Interviewer: One tryptophan stands out at this site. It sits on a strand of the target, an AA1-like domain-containing protein from Penicillium, among mostly small and polar neighbors. The binder is an 81-residue minibinder that lays its first helix across those strands. Here are the two starting sequences.

Target: MKTAVLATSILAAAATALAVPSNYNSKRTDLRPLAILDLAGSTYSQTPPTSQVISLTINDPNTGLPSTTNATDCNAAWSFGEPGSEKFPCDDPSYTISFPDGLFNLENFTLEVTRADGAQSGTAQVSGVDWGCAKHDGYPEETCGWVGVLQVPLH

Starting binder: NEEKLTKIAHAAVIILDKAIKKAKRKGKPPFVEAIFIQEGDDLYVKVYVKGEDGEPDPEVEEIFEEAMEEFEKLRKEILSQ

Backbone model:
């Protein structure tokens, strides 16, 4: 015979249930460090003027994006002997790099990185046994590279 | 003027550094010579990719050819400002 009305199943949609946490904009101390990949420096002594480059890739775990799309390349160049205090925009300009204590030689400097259009920043010292520098007979005449990944805590 | 020359120089070293880095990521660390020739406010850059035992690696040559095309575009833009 015809089925009785089963009024039961309608209520499953009453799951107003999935309360999303409202705290997506955490305090600075809740931010994960930026991962700096392929941090390198070079000196091009035969460029007029003699020039230096710092290059790196920022991998930002705070975006919620997959690691394959969560990165931006940053490049800063200046004339030797003219350490800049300016902020150098990355390919994604919401990130910048800068050198708050100047950069008088490639072998030791402080790196500053910002995210979210300057809303958060962090610093790291680039020196020591993890920062390997070498001179070459070709171009560039000097190169430095960071061994592994440099973590930059945010504030 | 002097400001344009500096901008061209910085563009050149950034682009060369990116090309070197790209070649290294492919497991082909390049040996490259660059010659910089200043003419007034202009800067010409010639890049020679070298091979270890003869001819340079064609993939490395292609990387640097693409880099020099990008540089020439930027150089012309800077000069025309």
């Amino acid at each position: 015979m015809k089925t009785a009305v089963l009024a039961t199943s309608i209520l499953a949609a009453a799951a107003t249930a999935l309360a999303v946490p409202s705290n997506y904009n955490s305090k600075r101390t809740d931010l994960r460090p930026l991962a700096i990949l392929d941090l390198a420096g070079s000196t091009y002594s035969q460029t007029p003027p003699t020039s230096q480059v710092i290059s790196l890739t920022i991998n930002d775990p705070n975006t919620g994006l997959p690691s394959t799309t969560n990165a931006t390349d940053c490049n800063a160049a200046w004339s030797f002997g003219e350490p800049g205090s300016e902020k150098f925009p990355c390919d994604d300009p919401s990130y910048t790099i800068s050198f708050p204590d100047g950069l008088f030689n490639l072998e030791n400097f402080t790196l500053e990185v910002t995210r979210a259009d300057g809303a958060q920043s962090g610093t790291a010292q680039v020196s020591g046994v993890d920062w390997g520098c070498a001179k070459h007979d070709g171009y560039p005449e000097e190169t430095c590279g960071w061994v592994g990944v440099l973590q930059v805590p945010l504030h | 003027n002097e400001e344009k020359l500096t901008k061209i120089a910085h563009a050149a070293v950034i682009i060369l550094d990116k090309a070197i880095k790209k070649a290294k990521r492919k497991g082909k660390p390049p040996f490259v010579e660059a010659i910089f020739i200043q003419e007034g406010d202009d800067l010409y850059v010639k890049v020679y990719v070298k091979g270890e035992d003869g001819e340079p690696d064609p993939e490395v040559e292609e990387i640097f050819e693409e880099a020099m095309e990008e540089f020439e575009k930027l150089r012309k833009e800077i000069l025309s400002q």

What does the binder do there at the outset?

Designer: The tryptophan is the target's Trp78, and the binder's His10 rests against it and the neighboring Ala77, with hydrogen bonds to Ser79. Further along the same helix, Val13 and Ile14 add greasy contacts, and Asp17 reaches a polar patch. Beyond the helix, Ala34 and Phe36 on the first strand and Leu43 on the second meet the target's loops. One caution: the poses and the effect of every edit are inferred from a structure prediction model's own rating of the interface, and nothing is measured.

Interviewer: Start with Asp17 in the first helix. It hydrogen-bonds to the target's Ser42, Tyr44 and Ser55 and lies against Val53. Does the Asp17His mutant gain or lose affinity for the target compared with the starting design?

Designer: It gains affinity, by prediction, so Asp17His is carried forward and this mutant becomes the incumbent. His17 keeps hydrogen bonds to Ser42 and Ser55, and its backbone now makes one to Tyr44. The side chain also covers the target's Ala40, Gly41, Tyr44 and Val53. A likely reason is that histidine offers a larger, aromatic surface while still being able to hydrogen-bond.

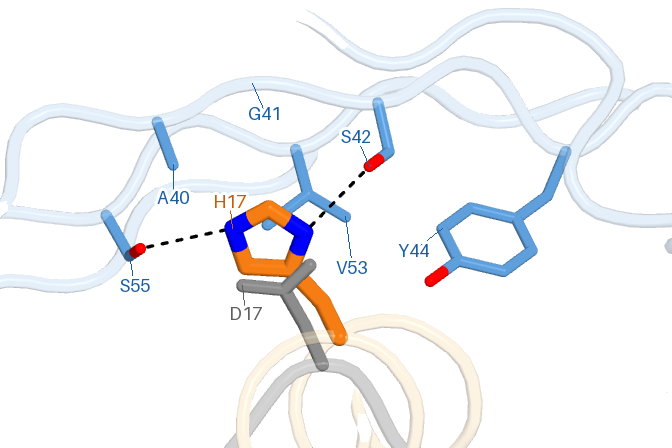
Close-up of Asp17His, with the old side chain in gray, the new one in orange and the target's residues, including Ser42, Tyr44, Val53 and Ser55, in blue. The close-ups each come from a single predicted structure, whose polar contacts are dashed; some don't hold up in repeat predictions, and the text doesn't count them.

Interviewer: One turn further along that helix is Lys21. Its side chain hydrogen-bonds to the backbone of the target's Asp38 and to Ser55, and it also lies against Asp38. Suppose Lys21Phe were introduced into the binder. What would happen to its binding?

Designer: It would likely improve, the model predicts, and the edit is kept. Phe21 gives up those polar links and settles against the target's Ala40, Thr143 and Cys144. Elsewhere, the binder's Ile20 now meets Tyr44, and Arg25 lies against Asp38. The inference is that this spot, lined by small and mostly nonpolar surface, rewards a broad hydrophobic ring more than a charged chain.

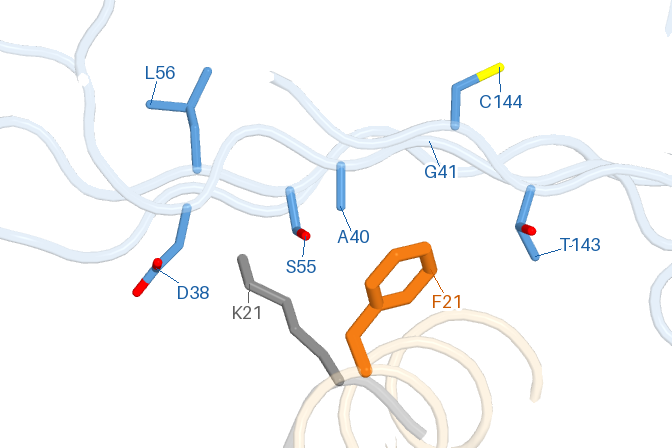
Close-up of Lys21Phe with the target's Asp38, Ala40, Ser55, Thr143 and Cys144.

Interviewer: Next door is Ile20, which touches the target's Tyr44 and Pro140. Does the binder bind the target better with Ile20Leu?

Designer: No, about the same, according to the prediction, so the incumbent stands. Leu20 keeps Pro140 but lets go of Tyr44. Leucine and isoleucine are equally greasy and equal in size, which may be why the swap matters so little.

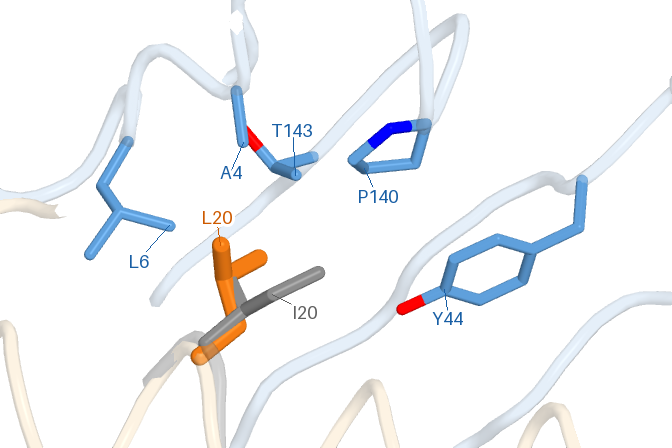
Close-up of Ile20Leu with the target's Tyr44, Pro140 and Thr143.

Interviewer: Now Arg25, later in the same helix. It forms a salt bridge with the target's Asp38, and its side chain hydrogen-bonds to that residue's backbone. Would Arg25Leu hurt how this binder sticks to the target?

Designer: Yes, it's predicted to hurt, and the edit is dropped. Leu25 only grazes Asp38, and the binder's Ile20 loses its contact with Tyr44 as well. The plain inference is charge: leucine cannot answer the negative charge on Asp38 as arginine does.

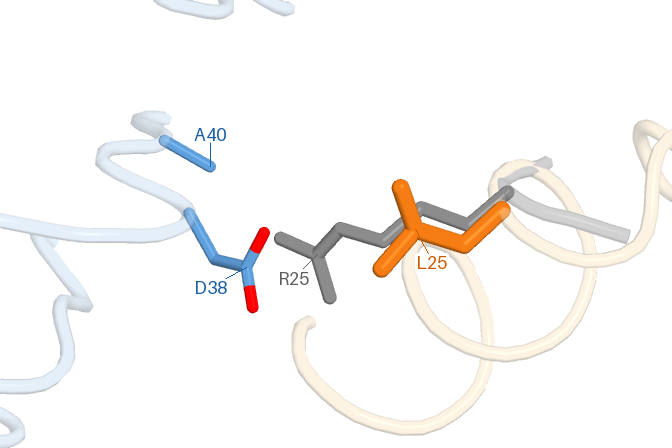
Close-up of Arg25Leu with the target's Asp38 and Ala40.

Interviewer: Back to position 17, where His17 hydrogen-bonds to the target's Ser42 and Ser55, makes a backbone hydrogen bond to Tyr44, and lies against Ala40, Gly41, Tyr44 and Val53. How would His17Phe change the binder's engagement with the target?

Designer: It weakens engagement, and by a large margin in the prediction, so His17 stays. The model settles on no pose worth trusting for this mutant, so there are no new contacts to read. Phenylalanine's side chain cannot hydrogen-bond, but whether that causes so steep a drop is left open.

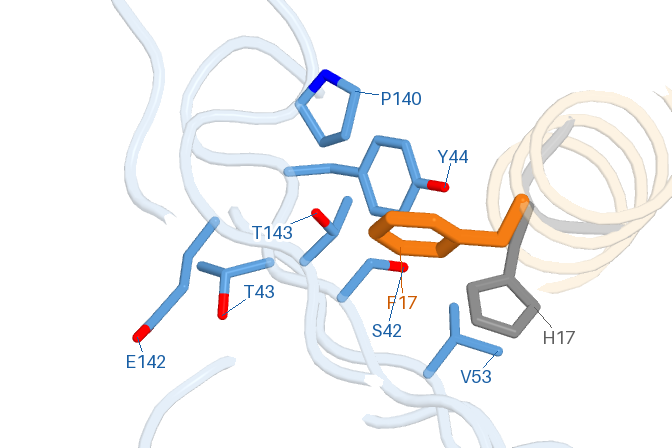
Close-up of His17Phe, the mutant laid onto the incumbent's pose, with the target's Ser42, Tyr44, Val53 and Thr143.

Interviewer: Near the start of the helix, Ala9 only brushes the target's Pro48 and Pro49. Does the Ala9Glu mutant gain or lose affinity compared with the incumbent?

Designer: Neither; affinity is predicted to be conserved, and the incumbent is unchanged. Glu9 lies against Pro49. Meanwhile His10 loses its hydrogen bond to the backbone of Ser79, and Val13 and Phe36 both come away from Thr47. The new contact may simply offset those losses, since a proline gives glutamate's charge no partner.

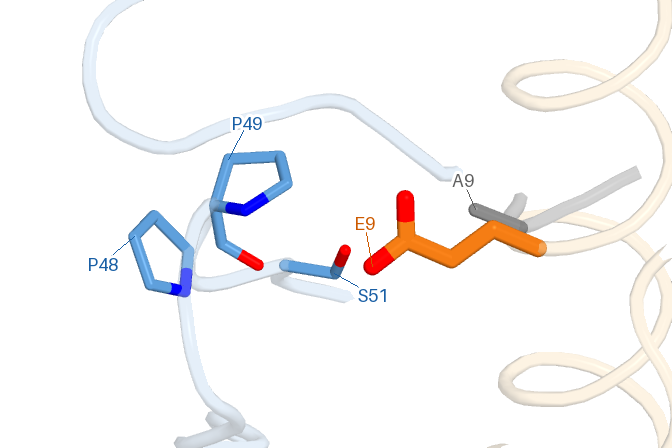
Close-up of Ala9Glu with the target's Pro48, Pro49 and Ser51.

Interviewer: On the binder's second strand, Leu43 has only a glancing contact with the target's Pro48. Suppose Leu43Phe were introduced. What would happen to binding?

Designer: Probably little change at all, on the model's reckoning, so Leu43 remains. Phe43 makes no lasting contact with the target. A bigger hydrophobic side chain seems to bring nothing where it finds no surface to cover.

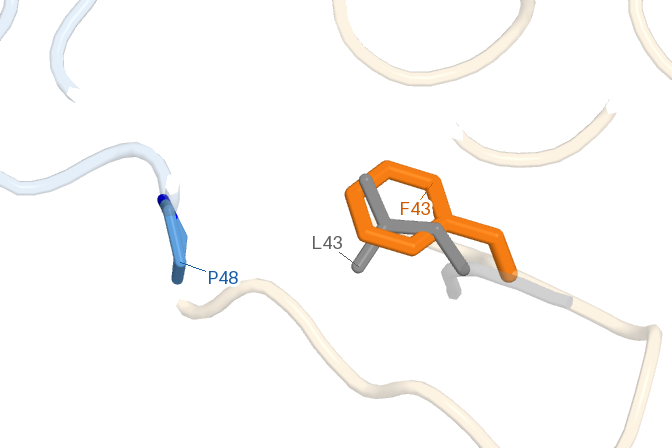
Close-up of Leu43Phe with the target's Pro48.

Interviewer: Ala34, on the first strand, sits against the target's Tyr139. Does the binder bind better with Ala34Trp?

Designer: No, about the same is the prediction, and the edit is not kept. Trp34 does spread over Tyr44, Tyr139 and Pro140, but the binder's Ile20 loses Tyr44 in the process. Perhaps the large ring partly replaces a contact the binder already had.

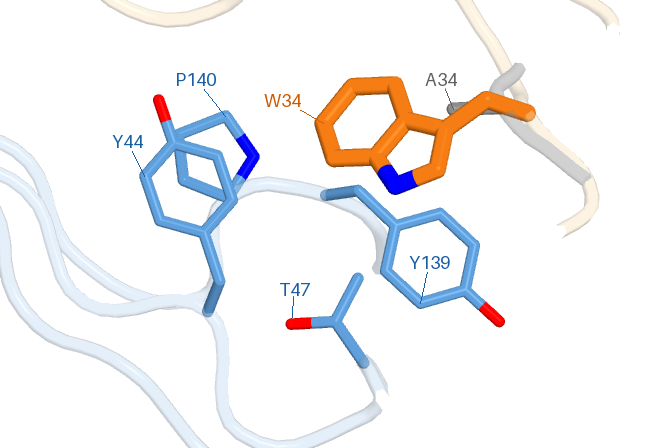
Close-up of Ala34Trp with the target's Tyr44, Thr47, Tyr139 and Pro140.

Interviewer: In the middle of the first helix, Val13 touches the target's Tyr44, Thr47, Ser51 and Val53. Would Val13Leu hurt how this binder sticks to the target?

Designer: No, it should help, actually, if the prediction holds. Val13Leu is carried forward. Yet Leu13 touches only Tyr44. Phe21 gains Gly41, while three contacts go: His10's hydrogen bond to the backbone of Ser79, His17's backbone hydrogen bond to Tyr44, and Ile20's touch on Tyr44. That count runs against the result, so the contacts don't explain the gain.

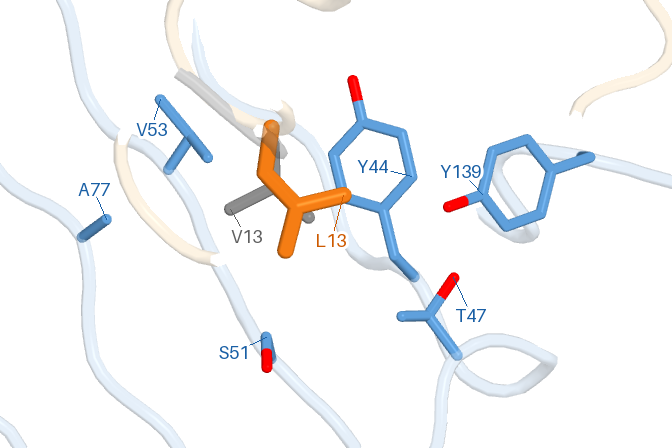
Close-up of Val13Leu with the target's Tyr44, Thr47, Ser51 and Val53.

Interviewer: In this new incumbent, Ile20 has only slight contact with the target's Tyr44 and Pro140. How would Ile20Tyr change the binder's engagement with the target?

Designer: It leaves engagement unchanged, as far as the model can tell, and Ile20 stays. Tyr20 reaches Pro140 and Thr143, and the whole pose shifts. His17 touches Ser42 and regains its backbone hydrogen bond to Tyr44, while Phe21 loses Gly41. These gains and losses may roughly cancel.

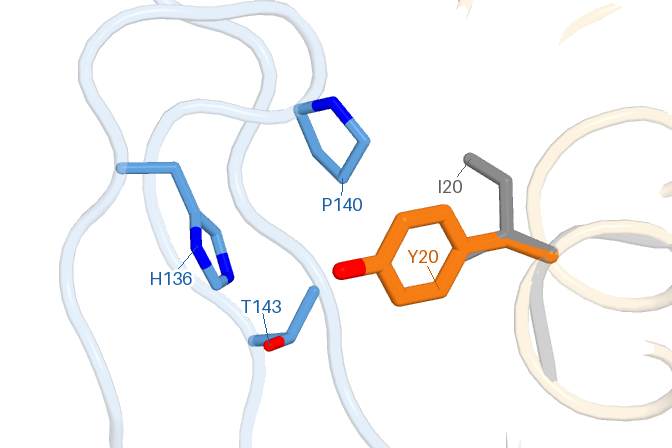
Close-up of Ile20Tyr, the old binder laid onto the new pose, with the target's His136, Pro140 and Thr143.

Interviewer: Leu16 is also on the first helix, resting against the target's Tyr139. Does the Leu16Ile mutant gain or lose affinity compared with the incumbent?

Designer: It gains affinity, the model predicts, so Leu16Ile is kept and the mutant is the new incumbent. Oddly, Ile16 has only a faint contact with Tyr44, and Phe21 comes away from Gly41. Nothing in the contacts accounts for the improvement.

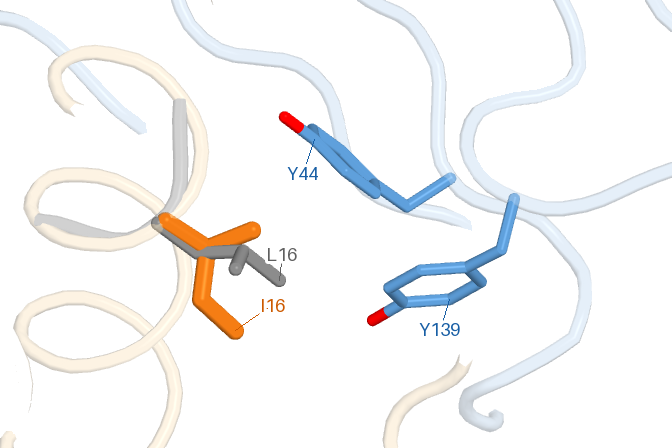
Close-up of Leu16Ile with the target's Tyr44 and Tyr139.

Interviewer: Take Phe21 again, which lies against the target's Ala40, Thr143 and Cys144. Suppose Phe21Lys were introduced, restoring the original residue in the present background. What would happen to binding?

Designer: It would probably weaken, by prediction, so Phe21 stays. The pose shifts, and Lys21 hydrogen-bonds to the backbone of Leu56. Thr6 now meets Pro49, and His10 gains hydrogen bonds to Ser51 and to the backbone of Ser79. Against that, His17 loses Ala40, Gly41 and its hydrogen bond to Ser42. As before, the likely reason is that lysine cannot replace the ring's hydrophobic cover.

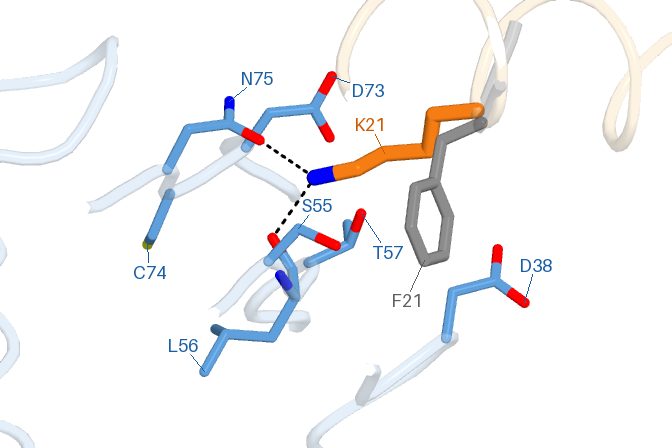
Close-up of Phe21Lys, the old binder laid onto the new pose, with the target's Asp38, Ser55, Leu56 and Asn75.

Interviewer: Ile20 now rests against the target's Pro140 alone. Does the binder bind the target better with Ile20Tyr in this background?

Designer: No, about the same, the prediction says again, and the edit is left out. Tyr20 touches Pro140 and Thr143, the pose shifts, and Phe21 picks up Gly41. Position 20 seems to accept either a greasy chain or an aromatic one without much consequence.

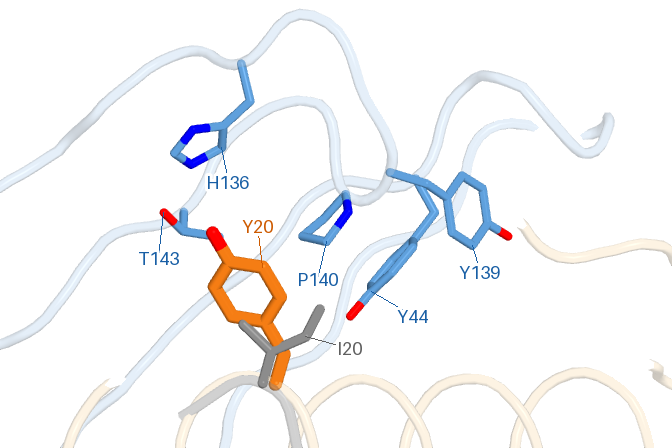
Close-up of Ile20Tyr with the target's Tyr44, Tyr139, Pro140 and Thr143.

Interviewer: Gln38, on the binder's first strand, has no lasting contact with the target. Would Gln38Glu hurt how this binder sticks to it?

Designer: No, likely no real effect, in the model's view, and the incumbent stands. Glu38 finds no steady partner either. The added negative charge has nothing close by to act on.

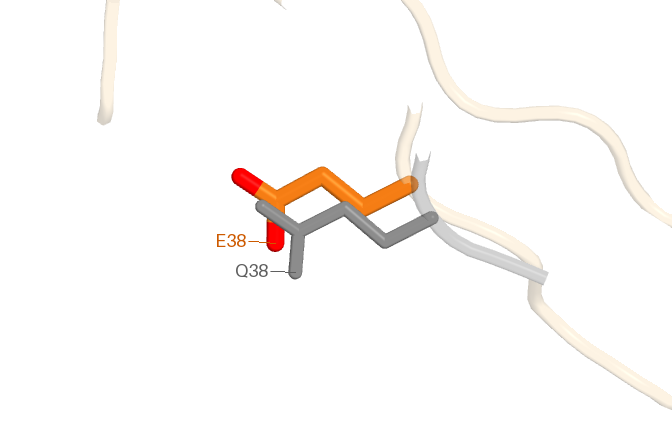
Close-up of Gln38Glu, with no target residue near enough to be drawn.

Interviewer: Thr6, early in the first helix, likewise has no steady contact. How would Thr6Ile change the binder's engagement with the target?

Designer: It leaves engagement unchanged in the prediction, so Thr6 is retained. Ile6 makes no steady contact, and extra greasiness probably counts for little away from the target's surface.

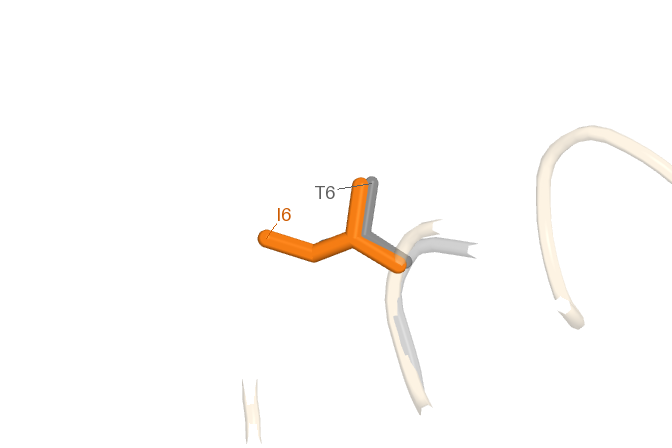
Close-up of Thr6Ile, with no target residue near enough to be drawn.

Interviewer: Leu74 is on the second helix, again without a steady contact. Does the Leu74Ile mutant gain or lose affinity compared with the incumbent?

Designer: Neither; affinity is expected to be conserved, and Leu74 remains. Ile74 makes no steady contact with the target, and the two side chains are alike in size and greasiness.

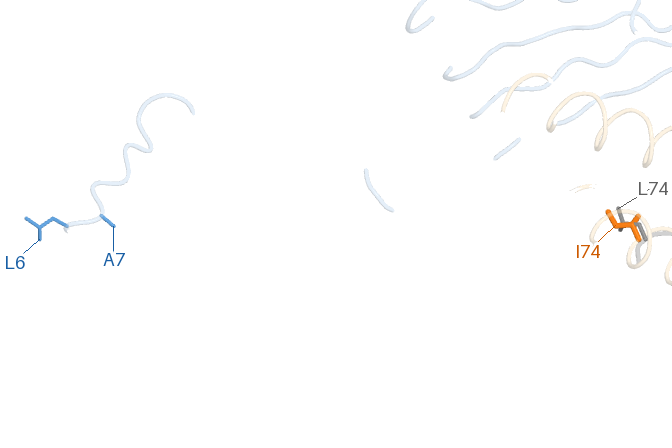
Close-up of Leu74Ile with the target's Leu6 and Ala7.

Interviewer: And His17 once more. It hydrogen-bonds to the target's Ser42 and Ser55 and covers Ala40, Gly41, Tyr44 and Val53. Suppose His17Ile were introduced. What would happen to binding?

Designer: Probably little change at all, the model suggests, so His17 is kept. The pose shifts, and Ile17 lies against Ala40, Gly41, Ser42 and Thr143 without those hydrogen bonds. His10 gains one to Ser51, Leu13 reaches Val53, and Lys18 trades Asn75 for Ser55. Ile14 leaves Ala77, and Ile20 leaves Pro140. Greasy contact may make up for the lost polar ones, so losing hydrogen bonds cannot by itself explain the steep drop with phenylalanine.

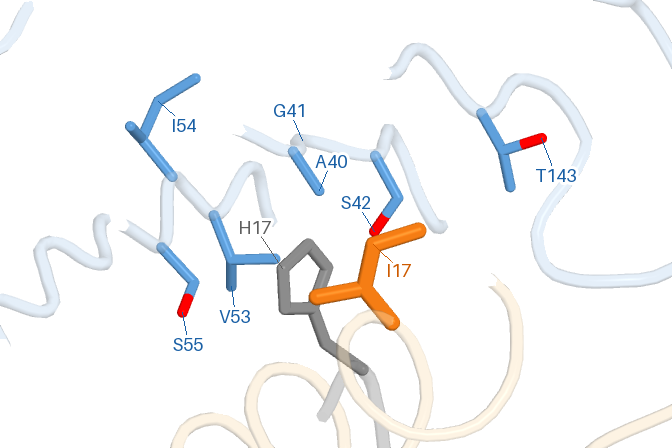
Close-up of His17Ile with the target's Ala40, Gly41, Ser42, Ser55 and Thr143.

Interviewer: Which design comes out best overall?

Designer: The incumbent carrying Asp17His + Lys21Phe + Val13Leu + Leu16Ile. It is predicted to bind far better than the starting design, with a confidently modelled interface. Whether it really binds is unknown.

Final binder: NEEKLTKIAHAALIIIHKAIFKAKRKGKPPFVEAIFIQEGDDLYVKVYVKGEDGEPDPEVEEIFEEAMEEFEKLRKEILSQ

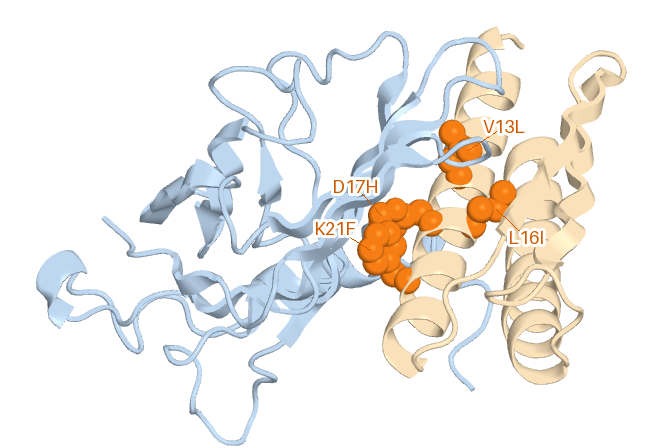
The whole final complex, with the target in pale blue, the binder in pale orange and the side chains that differ from the start as orange spheres.

Interviewer: So what does this target want from a binder?

Designer: The predictions favor a first helix that carries most of the interface, with a different kind of side chain at each contact point. At position 21 they favor a broad hydrophobic ring over the target's Ala40, Thr143 and Cys144. Phenylalanine beats lysine there in two backgrounds, which makes it the best-supported lesson. At position 25 they favor a positive charge facing Asp38, and a greasy replacement is best avoided.

Position 17 is subtler. Histidine improves on aspartate, and isoleucine later does about as well as histidine, but phenylalanine is predicted to be badly disruptive. So neither "greasy" nor "aromatic" is a safe rule there, and the comparisons come from different backgrounds. Leucine at 13 and isoleucine at 16 are each favored in a single comparison, for reasons the contacts leave unclear.

Position 20 tolerates isoleucine, leucine or tyrosine against Pro140, and tryptophan at 34 adds reach without a predicted benefit. Edits at 6, 38, 43 and 74, which end with no steady contact, change little, and neither does glutamate at 9 against Pro49. His10 beside Trp78, Ile14 against Asn75 and Ala77, and Phe36 against Thr47 persist in the final model, but no edit tests them, so keeping them is a sensible default and not a demonstrated need. Above all, a longer list of contacts is a poor guide here: two of the favored edits touch less of the target than the residues they replace.